Mutating an antibody Fv against ribosomal protein eL22B

A phenylalanine, set where a strand gives way to an acidic tail, marks the site on the target, large ribosomal subunit protein eL22B from Dictyostelium discoideum. All structures and effects on binding here are computed predictions, and none is measured.

Target: MPNVQKTVVKKSHKFVIDCTAPAGKIVDVAAFEKYLHDRIKVDNKVSNLGSNVVISKDKSKIIINTTIPFSKRYLKYLTKKFLKFKQIRDFLRVVATTKNTYELRYFNIGDSESQE

Starting Fv: VH: QVQLVQSGAEVKKPGASVKVSCKASGYTFTKYYMNWVRQAPRQGLEWMGMIDPKDGSTRYAQKFKDRVTMTRDTSTSTVYMELSSLRSEDTAVYYCARGSSSKRLAASNYWGQGTLVTVSS VL: DIVMTQTPLSLSVTPGQPASISCRSSESPLNEYSYLYLYWYLHKPGQPPQLLIYLLFNRLSGVPDRFSGSGSGTDFTLKISRVEAEDVGVYYCMQSLQNPLTFGGGTKVEIK

The predicted pose of the binder on its target:
Amino acid sequence: MPNVQKTVVKKSHKFVIDCTAPAGKIVDVAAFEKYLHDRIKVDNKVSNLGSNVVISKDKSKIIINTTIPFSKRYLKYLTKKFLKFKQIRDFLRVVATTKNTYELRYFNIGDSESQE
Amino acid sequence: QVQLVQSGAEVKKPGASVKVSCKASGYTFTKYYMNWVRQAPRQGLEWMGMIDPKDGSTRYAQKFKDRVTMTRDTSTSTVYMELSSLRSEDTAVYYCARGSSSKRLAASNYWGQGTLVTVSS
Amino acid sequence: DIVMTQTPLSLSVTPGQPASISCRSSESPLNEYSYLYLYWYLHKPGQPPQLLIYLLFNRLSGVPDRFSGSGSGTDFTLKISRVEAEDVGVYYCMQSLQNPLTFGGGTKVEIK
């Protein structure tokens, strides 16, 4: 008697990094997309995305779609590393705006305190 | 709300010293650099130096390095700028101005009211 | 030291007309990695200086959108699309790429 397994529908997750503010000025979104593609580790290996992690661009937004458990905080870490690599970290904050979205914002000169 | 309140106007003779105070309120004093900027009559703005109130470390413009001392008192949230060996060309309005929390982003968006220092014989 | 040269030294503008202020640096406040260490201040009569623009093109909160900063290399511009009476004062560019921090010589804007 054959055992027919139903295809398990993988849970998909969508994350967004919104680069609208600095795009075309101090952030090259295409370079950032490539950086993420090259640096995201799956099973502790870089360049191992397969179909499990798909990175795309929608204008000035980077879209990350996953079918595996994936940490939003890991995206924040890599984003900060990219900003440091390009030596623009002093100009931009990485701000969580929704459950699945980070936004790159310029530092507000009066407003860097955590107690706001 | 952020406020910087400076000490009052002073009249000094050449060769004397002056110490201008700047009391900060409305924010975490040790988190932000403090700049000192002056303007002589009919002249532009001139940066003199900055102090990190957290540890008291300073950077001075070379022009003032041998004559200026910037200090702070964290218990009163006050910075001080002392300029020695005064000359008539040191007549100016002296401002404290709060910088950002990053030493690389040196913009100042809050300024004291200014302190006029007049040096005359 | 980086020298910041502003032109013109003064500018007399009919209300509602645009104004443009140039600032040139002796060395680029942009490094090879696109750091933007240029700022614009307004010093109105009887008031302390106020920050208008930071990081070349970012308006400080509360600054009207008729003010815009731009530039590249060593050449920078502050534009006022429609000058109003409250815009009178002396405008200064400033760089923070190198110590000492240095201001331009100032551009006086007045209404004619």

Binder residues carry HC (heavy chain) or LC (light chain), and unmarked residues are the target's. Numbering runs sequentially along each chain, following no antibody scheme. Each mutant is made from the baseline, the best design so far.

1. HC Leu105, in CDR-H3, goes to Gln. The starting Fv has no reliable placement on the target, so the leucine has no assignable partners. The mutation may leave the binder about as potent as before, by prediction. The polar replacement does not settle the pose and is dropped.

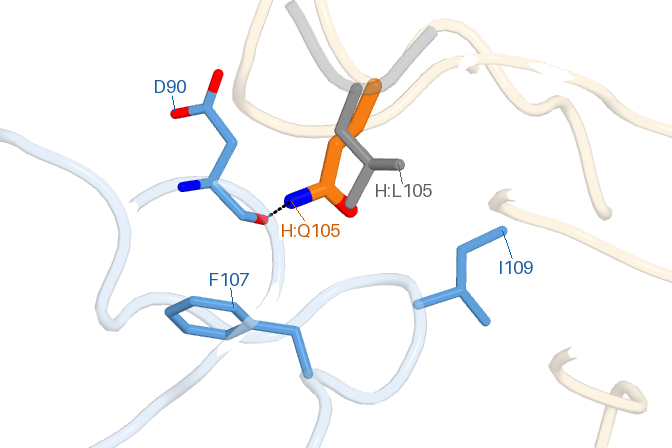
HC Leu105 to Gln, with the old side chain gray, the new one orange, and target Asp90, Phe107 and Ile109 blue. The close-ups each come from a single predicted structure, whose polar contacts are dashed; the text counts only contacts that most of the models share.

2. HC Ser101 to Leu (CDR-H3) comes with LC Tyr35 to Ser (CDR-L1) and LC Tyr54 to Phe (framework), again without known contacts. The model says the interface weakens. The placement remains uncertain, so contacts cannot explain why, and the starting Fv stays the baseline.

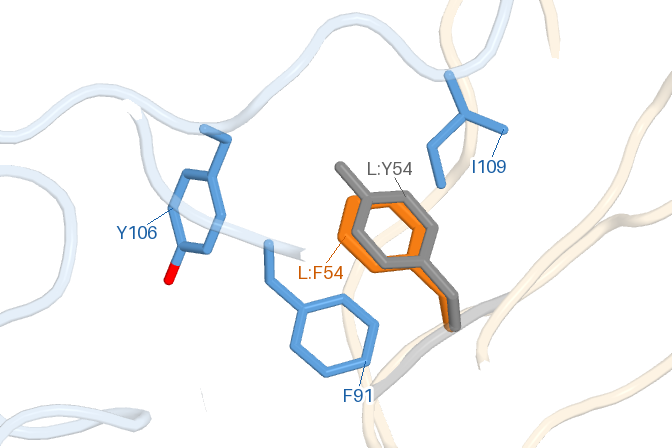
LC Tyr54 to Phe with Phe91, Tyr106 and Ile109, the old binder laid onto the new pose.

3. LC Tyr35 to Gly, LC Asn58 to Leu and LC Ser96 to Gly alter all three light-chain CDRs of the unplaced baseline. This mutant is predicted to bind far better and becomes the baseline. A defined pose appears, with LC Leu58 of CDR-L2 against Tyr106. Leucine plausibly suits that ring better than a polar amide does. Neither glycine holds a contact, but either may help by freeing its loop.

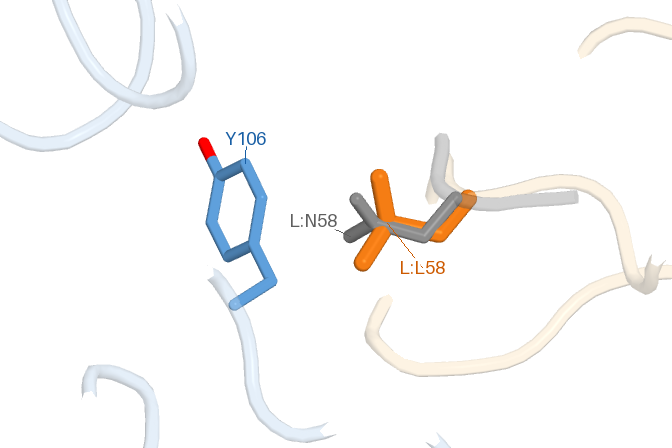
LC Asn58 to Leu with Tyr106.

4. LC Gly35, which has no lasting contact, returns to Tyr, and LC Leu60 in CDR-L2, which rests on Ile109, goes to Ala. The pair is predicted to leave binding about unchanged and is not kept. Neither new residue engages the target. Elsewhere, LC Tyr54 gains a hydrogen bond to Asn108 and LC Asn31 meets Gln87, perhaps offsetting the lost packing.

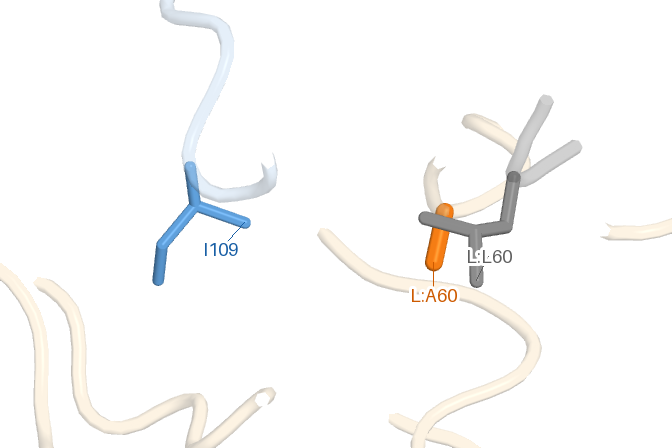
LC Leu60 to Ala with Ile109.

5. HC Asn109 in CDR-H3, which touches target Ile109 and hydrogen-bonds to its backbone, goes to Tyr. LC Tyr33 in CDR-L1, lying against Ile26 and Ile88, goes to Phe. The modelled interface is plausibly more stable, and both mutations carry forward. HC Tyr109 rests on Gly110, while LC Phe33 adds Phe91 to its partners. A ring without a hydroxyl may suit this hydrophobic patch, though either mutation could supply the gain.

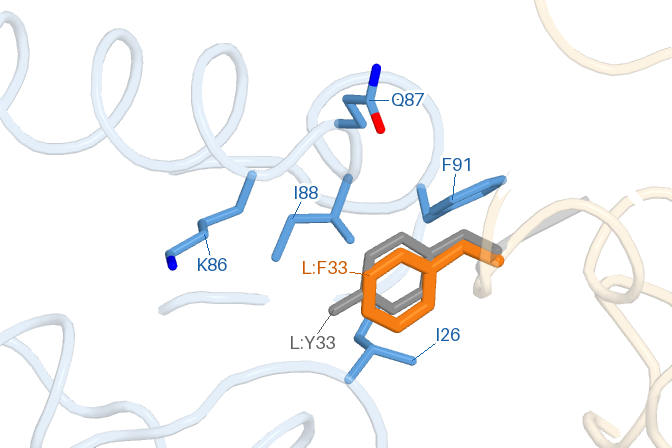
LC Tyr33 to Phe with Ile26, Ile88 and Phe91.

6. HC Asp52 to Asn (CDR-H2) accompanies HC Lys103 to Pro and HC Ala107 to Gly (CDR-H3). Only the alanine reaches the target, grazing Ile109. The set slightly improves predicted binding and joins the baseline. Its own contacts are unchanged, but HC Ser100 now meets Phe107, HC Leu105 meets Phe91 and LC Leu51 meets Ile109. The benefit looks indirect, perhaps from proline and glycine reshaping CDR-H3.

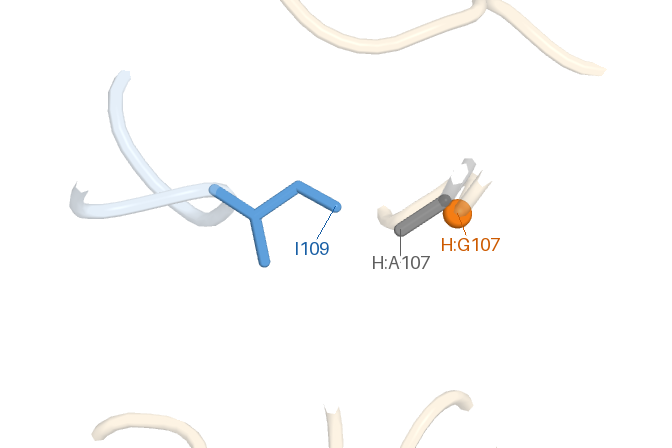
HC Ala107 to Gly with Ile109.

7. LC Tyr54 goes to Ile, LC Leu55 to Thr and LC Leu58 to Trp. The tyrosine covers Phe107 and Ile109 and hydrogen-bonds to the Phe107 backbone; the leucines touch Phe91 and Tyr106, respectively. The mutations are expected to render the binder far less potent than the baseline, which stands. The defined pose disappears. Losing the tyrosine's ring and hydroxyl, exposing Phe91 or crowding Tyr106 could each contribute.

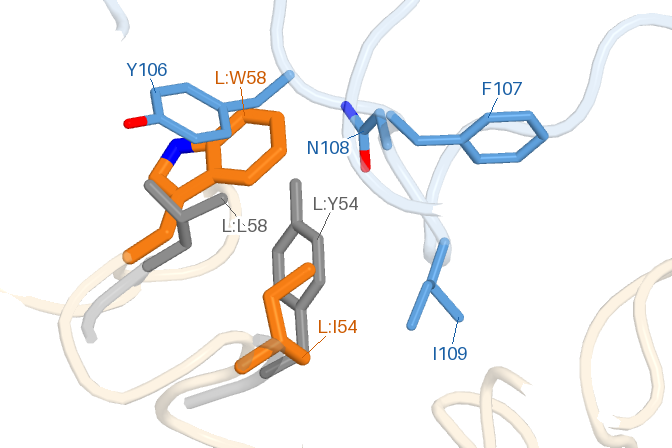
LC Tyr54 to Ile and LC Leu58 to Trp with Tyr106, Phe107, Asn108 and Ile109.

8. HC Ser101, just brushing Phe107, goes to Thr, and LC Leu97 in CDR-L3, with no stable contact, goes to Trp. The model says the interface weakens greatly, and both are dropped. The threonine skims Phe107 and Ser114, and the tryptophan finds no partner. HC Lys31 gains a salt bridge to Glu116, but HC Ser100 leaves Ile109, and HC Ser102 and LC Tyr54 stop packing against Phe107. Added bulk may displace the binder from this hydrophobic pair.

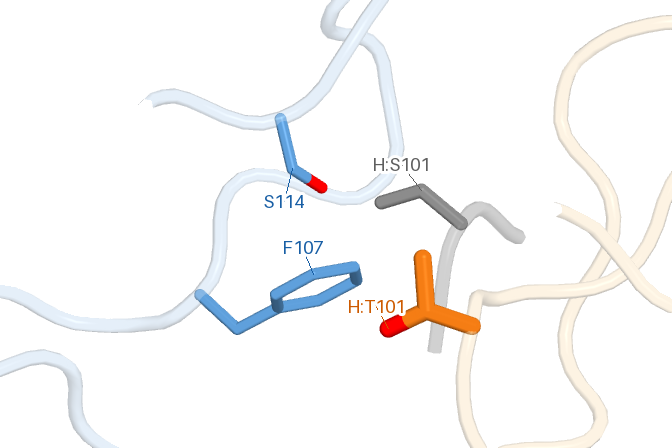
HC Ser101 to Thr with Phe107 and Ser114.

9. HC Tyr109 to Asn, LC Phe33 to Tyr and LC Gly96 to Ser restore starting residues. The outgoing tyrosine touches Gly110, the phenylalanine Ile26 and Ile88, and the glycine nothing consistently. Versus the baseline, this mutant is predicted to bind worse and is set aside. HC Asn109 and LC Tyr33 hydrogen-bond to the backbones of Ile109 and Ile26, respectively, but packing on Phe107 and Ile109 thins elsewhere. The polar bonds apparently do not repay that loss.

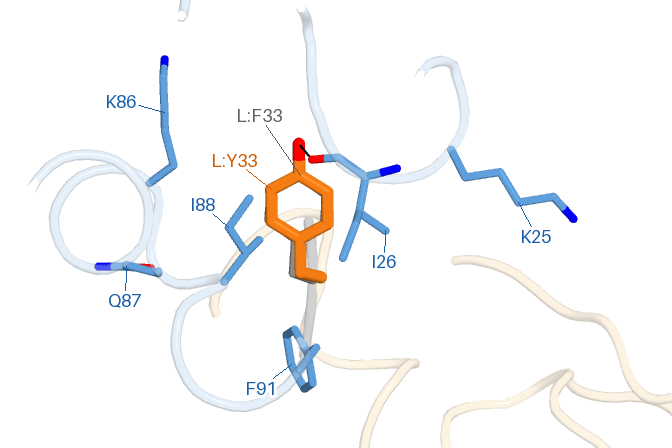
LC Phe33 to Tyr with Ile26, Ile88 and Phe91.

10. HC Ser100, against Phe107 and Ile109, goes to Leu. In CDR-L1, LC Leu36 goes to Ile and LC Tyr37 to Leu; both touch Phe91, the former also meeting Ile26 and the latter hydrogen-bonding to Asp90. The set is predicted to make a far poorer binder and is discarded. No reliable pose remains. The serine's space may be too tight for leucine, or the CDR-L1 changes may spoil the fit around Phe91.

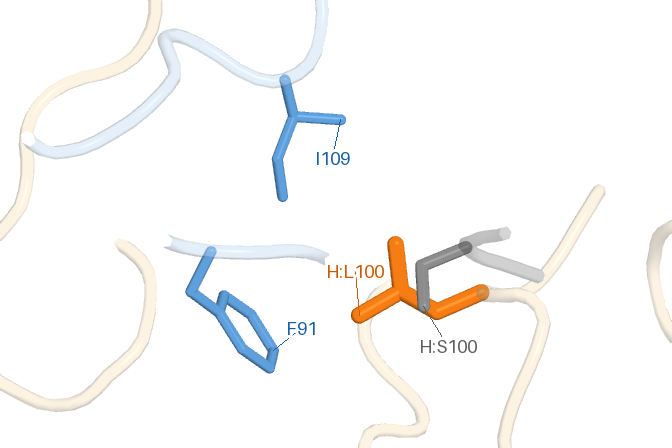
HC Ser100 to Leu with Phe91 and Ile109, the old binder laid onto the new pose.

11. HC Ser102, a CDR-H3 residue touching Phe107, goes to Arg. The computed interface is plausibly more stable, and this mutant becomes the baseline. Arginine keeps the Phe107 contact, hydrogen-bonds to the backbones of Arg89, Asp90 and Leu92, and forms a salt bridge with Glu116. Its reach and several hydrogen-bond donors seem to outweigh the nearby positive charge of Arg89. Here the gain belongs to a single mutation.

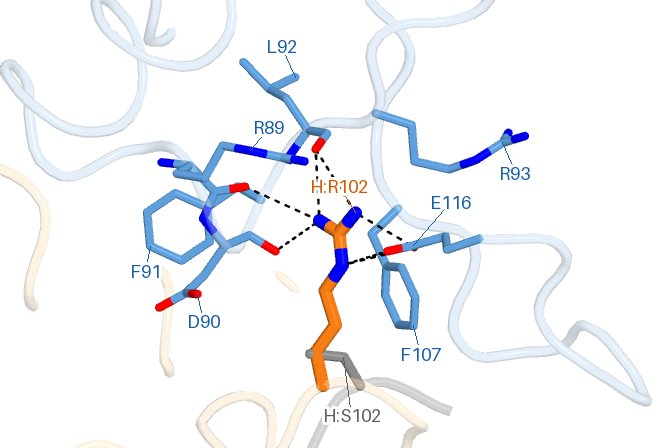
HC Ser102 to Arg with Arg89, Asp90, Leu92, Phe107 and Glu116.

12. HC Arg102, holding that network, goes to Trp. HC Arg104, salt-bridged to Asp90, goes to Asn, and HC Gly107, grazing Ile109, goes to Tyr. The combination sharply weakens predicted binding and is not kept. The tryptophan lies against Arg93 and Phe107, the asparagine hydrogen-bonds to Asp90, and the tyrosine covers Phe107 and Ile109. Extra aromatic packing probably cannot replace the arginines' salt bridges and backbone bonds.

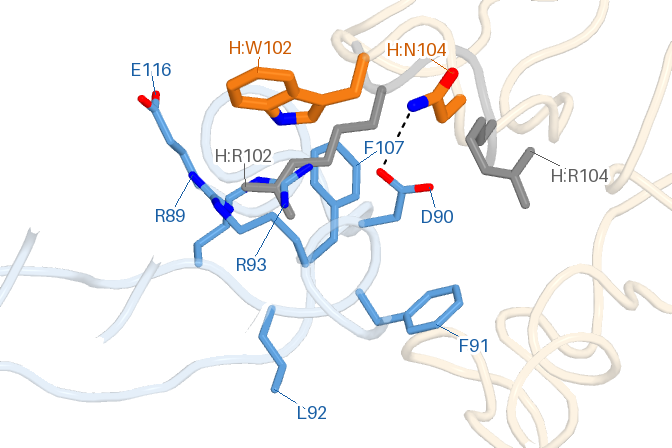
HC Arg102 to Trp and HC Arg104 to Asn with Asp90, Arg93, Phe107 and Glu116.

13. HC Arg98 in CDR-H3, hydrogen-bonded to the backbones of Asp111 and Ser112, goes to His. LC Tyr39 in CDR-L1, scarcely reaching Ile109, goes to Val. The pair is expected to render the binder far less potent, so the baseline holds. The histidine only brushes Ser112, the valine has no lasting contact, and HC Lys31 loses its salt bridge to Glu113. Histidine may be too short to anchor the tail, though losing the tyrosine could also matter.

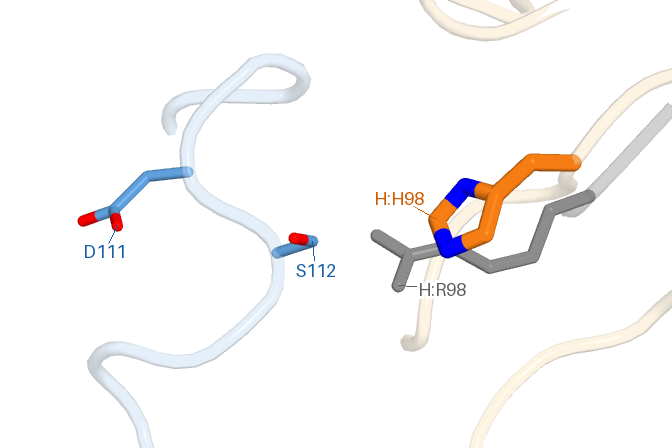
HC Arg98 to His with Asp111 and Ser112.

14. HC Arg102 goes to Met, LC Tyr54 to Ile and LC Leu58 to Val. The arginine links the backbone around Asp90 with Glu116, the tyrosine lies along Phe107 to Ile109 with backbone hydrogen bonds, and the leucine touches Tyr106. The model says the interface weakens severely, and the set is dropped. The pose becomes uncertain, as in mutant 7. Both carry LC Ile54, which casts suspicion on it, but methionine also cannot reproduce arginine's polar bonds.

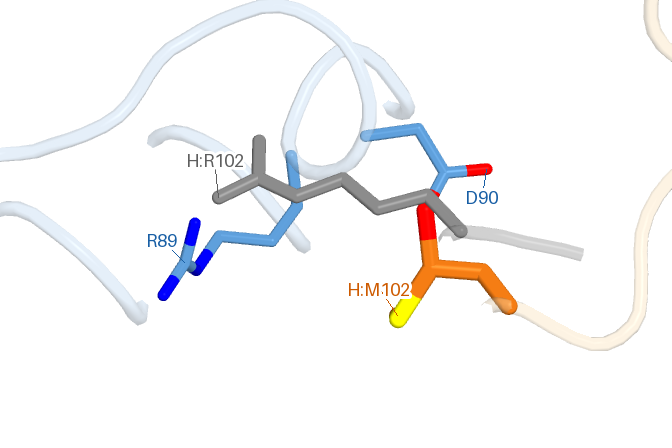
HC Arg102 to Met with Arg89 and Asp90, the old binder laid onto the new pose.

15. HC Leu105, against Asp90, Phe91 and Phe107, goes to Ile. LC Leu60, on Ile109, goes to Ala, and LC Asn99 in CDR-L3, without a regular partner, goes to Asp. This mutant is predicted to bind slightly worse than the baseline and is not kept. The isoleucine loses Phe91, and neither light-chain replacement engages the target. HC Tyr109 and LC Leu51 now reach Ile109, perhaps softening the cost.

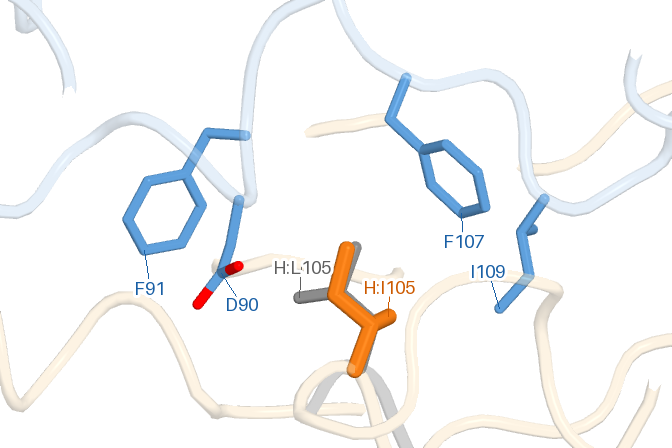
HC Leu105 to Ile with Asp90, Phe91, Phe107 and Ile109.

Mutant 11 is the best design overall, with a confidently modelled interface and far better predicted binding than the start. It combines the mutations introduced in mutants 3, 5, 6 and 11.

Final Fv: VH: QVQLVQSGAEVKKPGASVKVSCKASGYTFTKYYMNWVRQAPRQGLEWMGMINPKDGSTRYAQKFKDRVTMTRDTSTSTVYMELSSLRSEDTAVYYCARGSSRPRLAGSYYWGQGTLVTVSS VL: DIVMTQTPLSLSVTPGQPASISCRSSESPLNEFSGLYLYWYLHKPGQPPQLLIYLLFLRLSGVPDRFSGSGSGTDFTLKISRVEAEDVGVYYCMQGLQNPLTFGGGTKVEIK

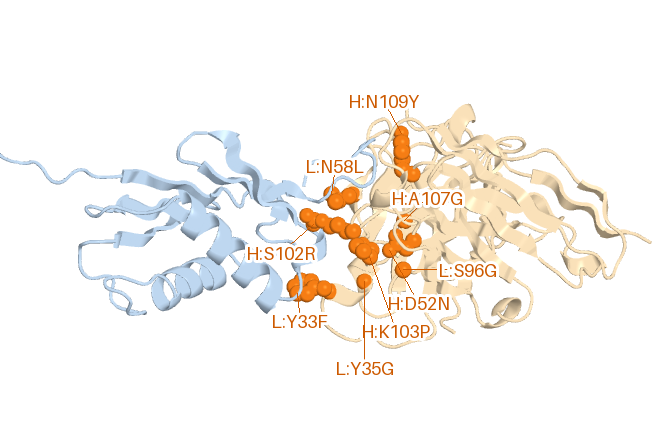
The final complex, with the target pale blue, the binder pale orange and side chains that differ from the start as orange spheres.

The predictions favor close hydrophobic packing on two patches. Along Tyr106 to Ile109, they favor LC Leu58, the ring and hydroxyl of LC Tyr54, and small residues at HC 100 and 101. Around Ile26, Ile88 and Phe91, they favor LC Phe33, LC Leu36, LC Tyr37, LC Leu55 and HC Leu105. HC Tyr109 extends the packing to Gly110.

For exposed backbone and acidic side chains, they favor long, positively charged donors: HC Arg102 most clearly, with HC Arg104 at Asp90, and HC Arg98 and HC Lys31 along the tail. They disfavor replacing those arginines or LC Tyr54, and trading packing on Phe107 and Ile109 for peripheral polar contacts. Apart from the gain with HC Arg102, these preferences rest on grouped mutations and modelled contacts, so each position's share remains uncertain.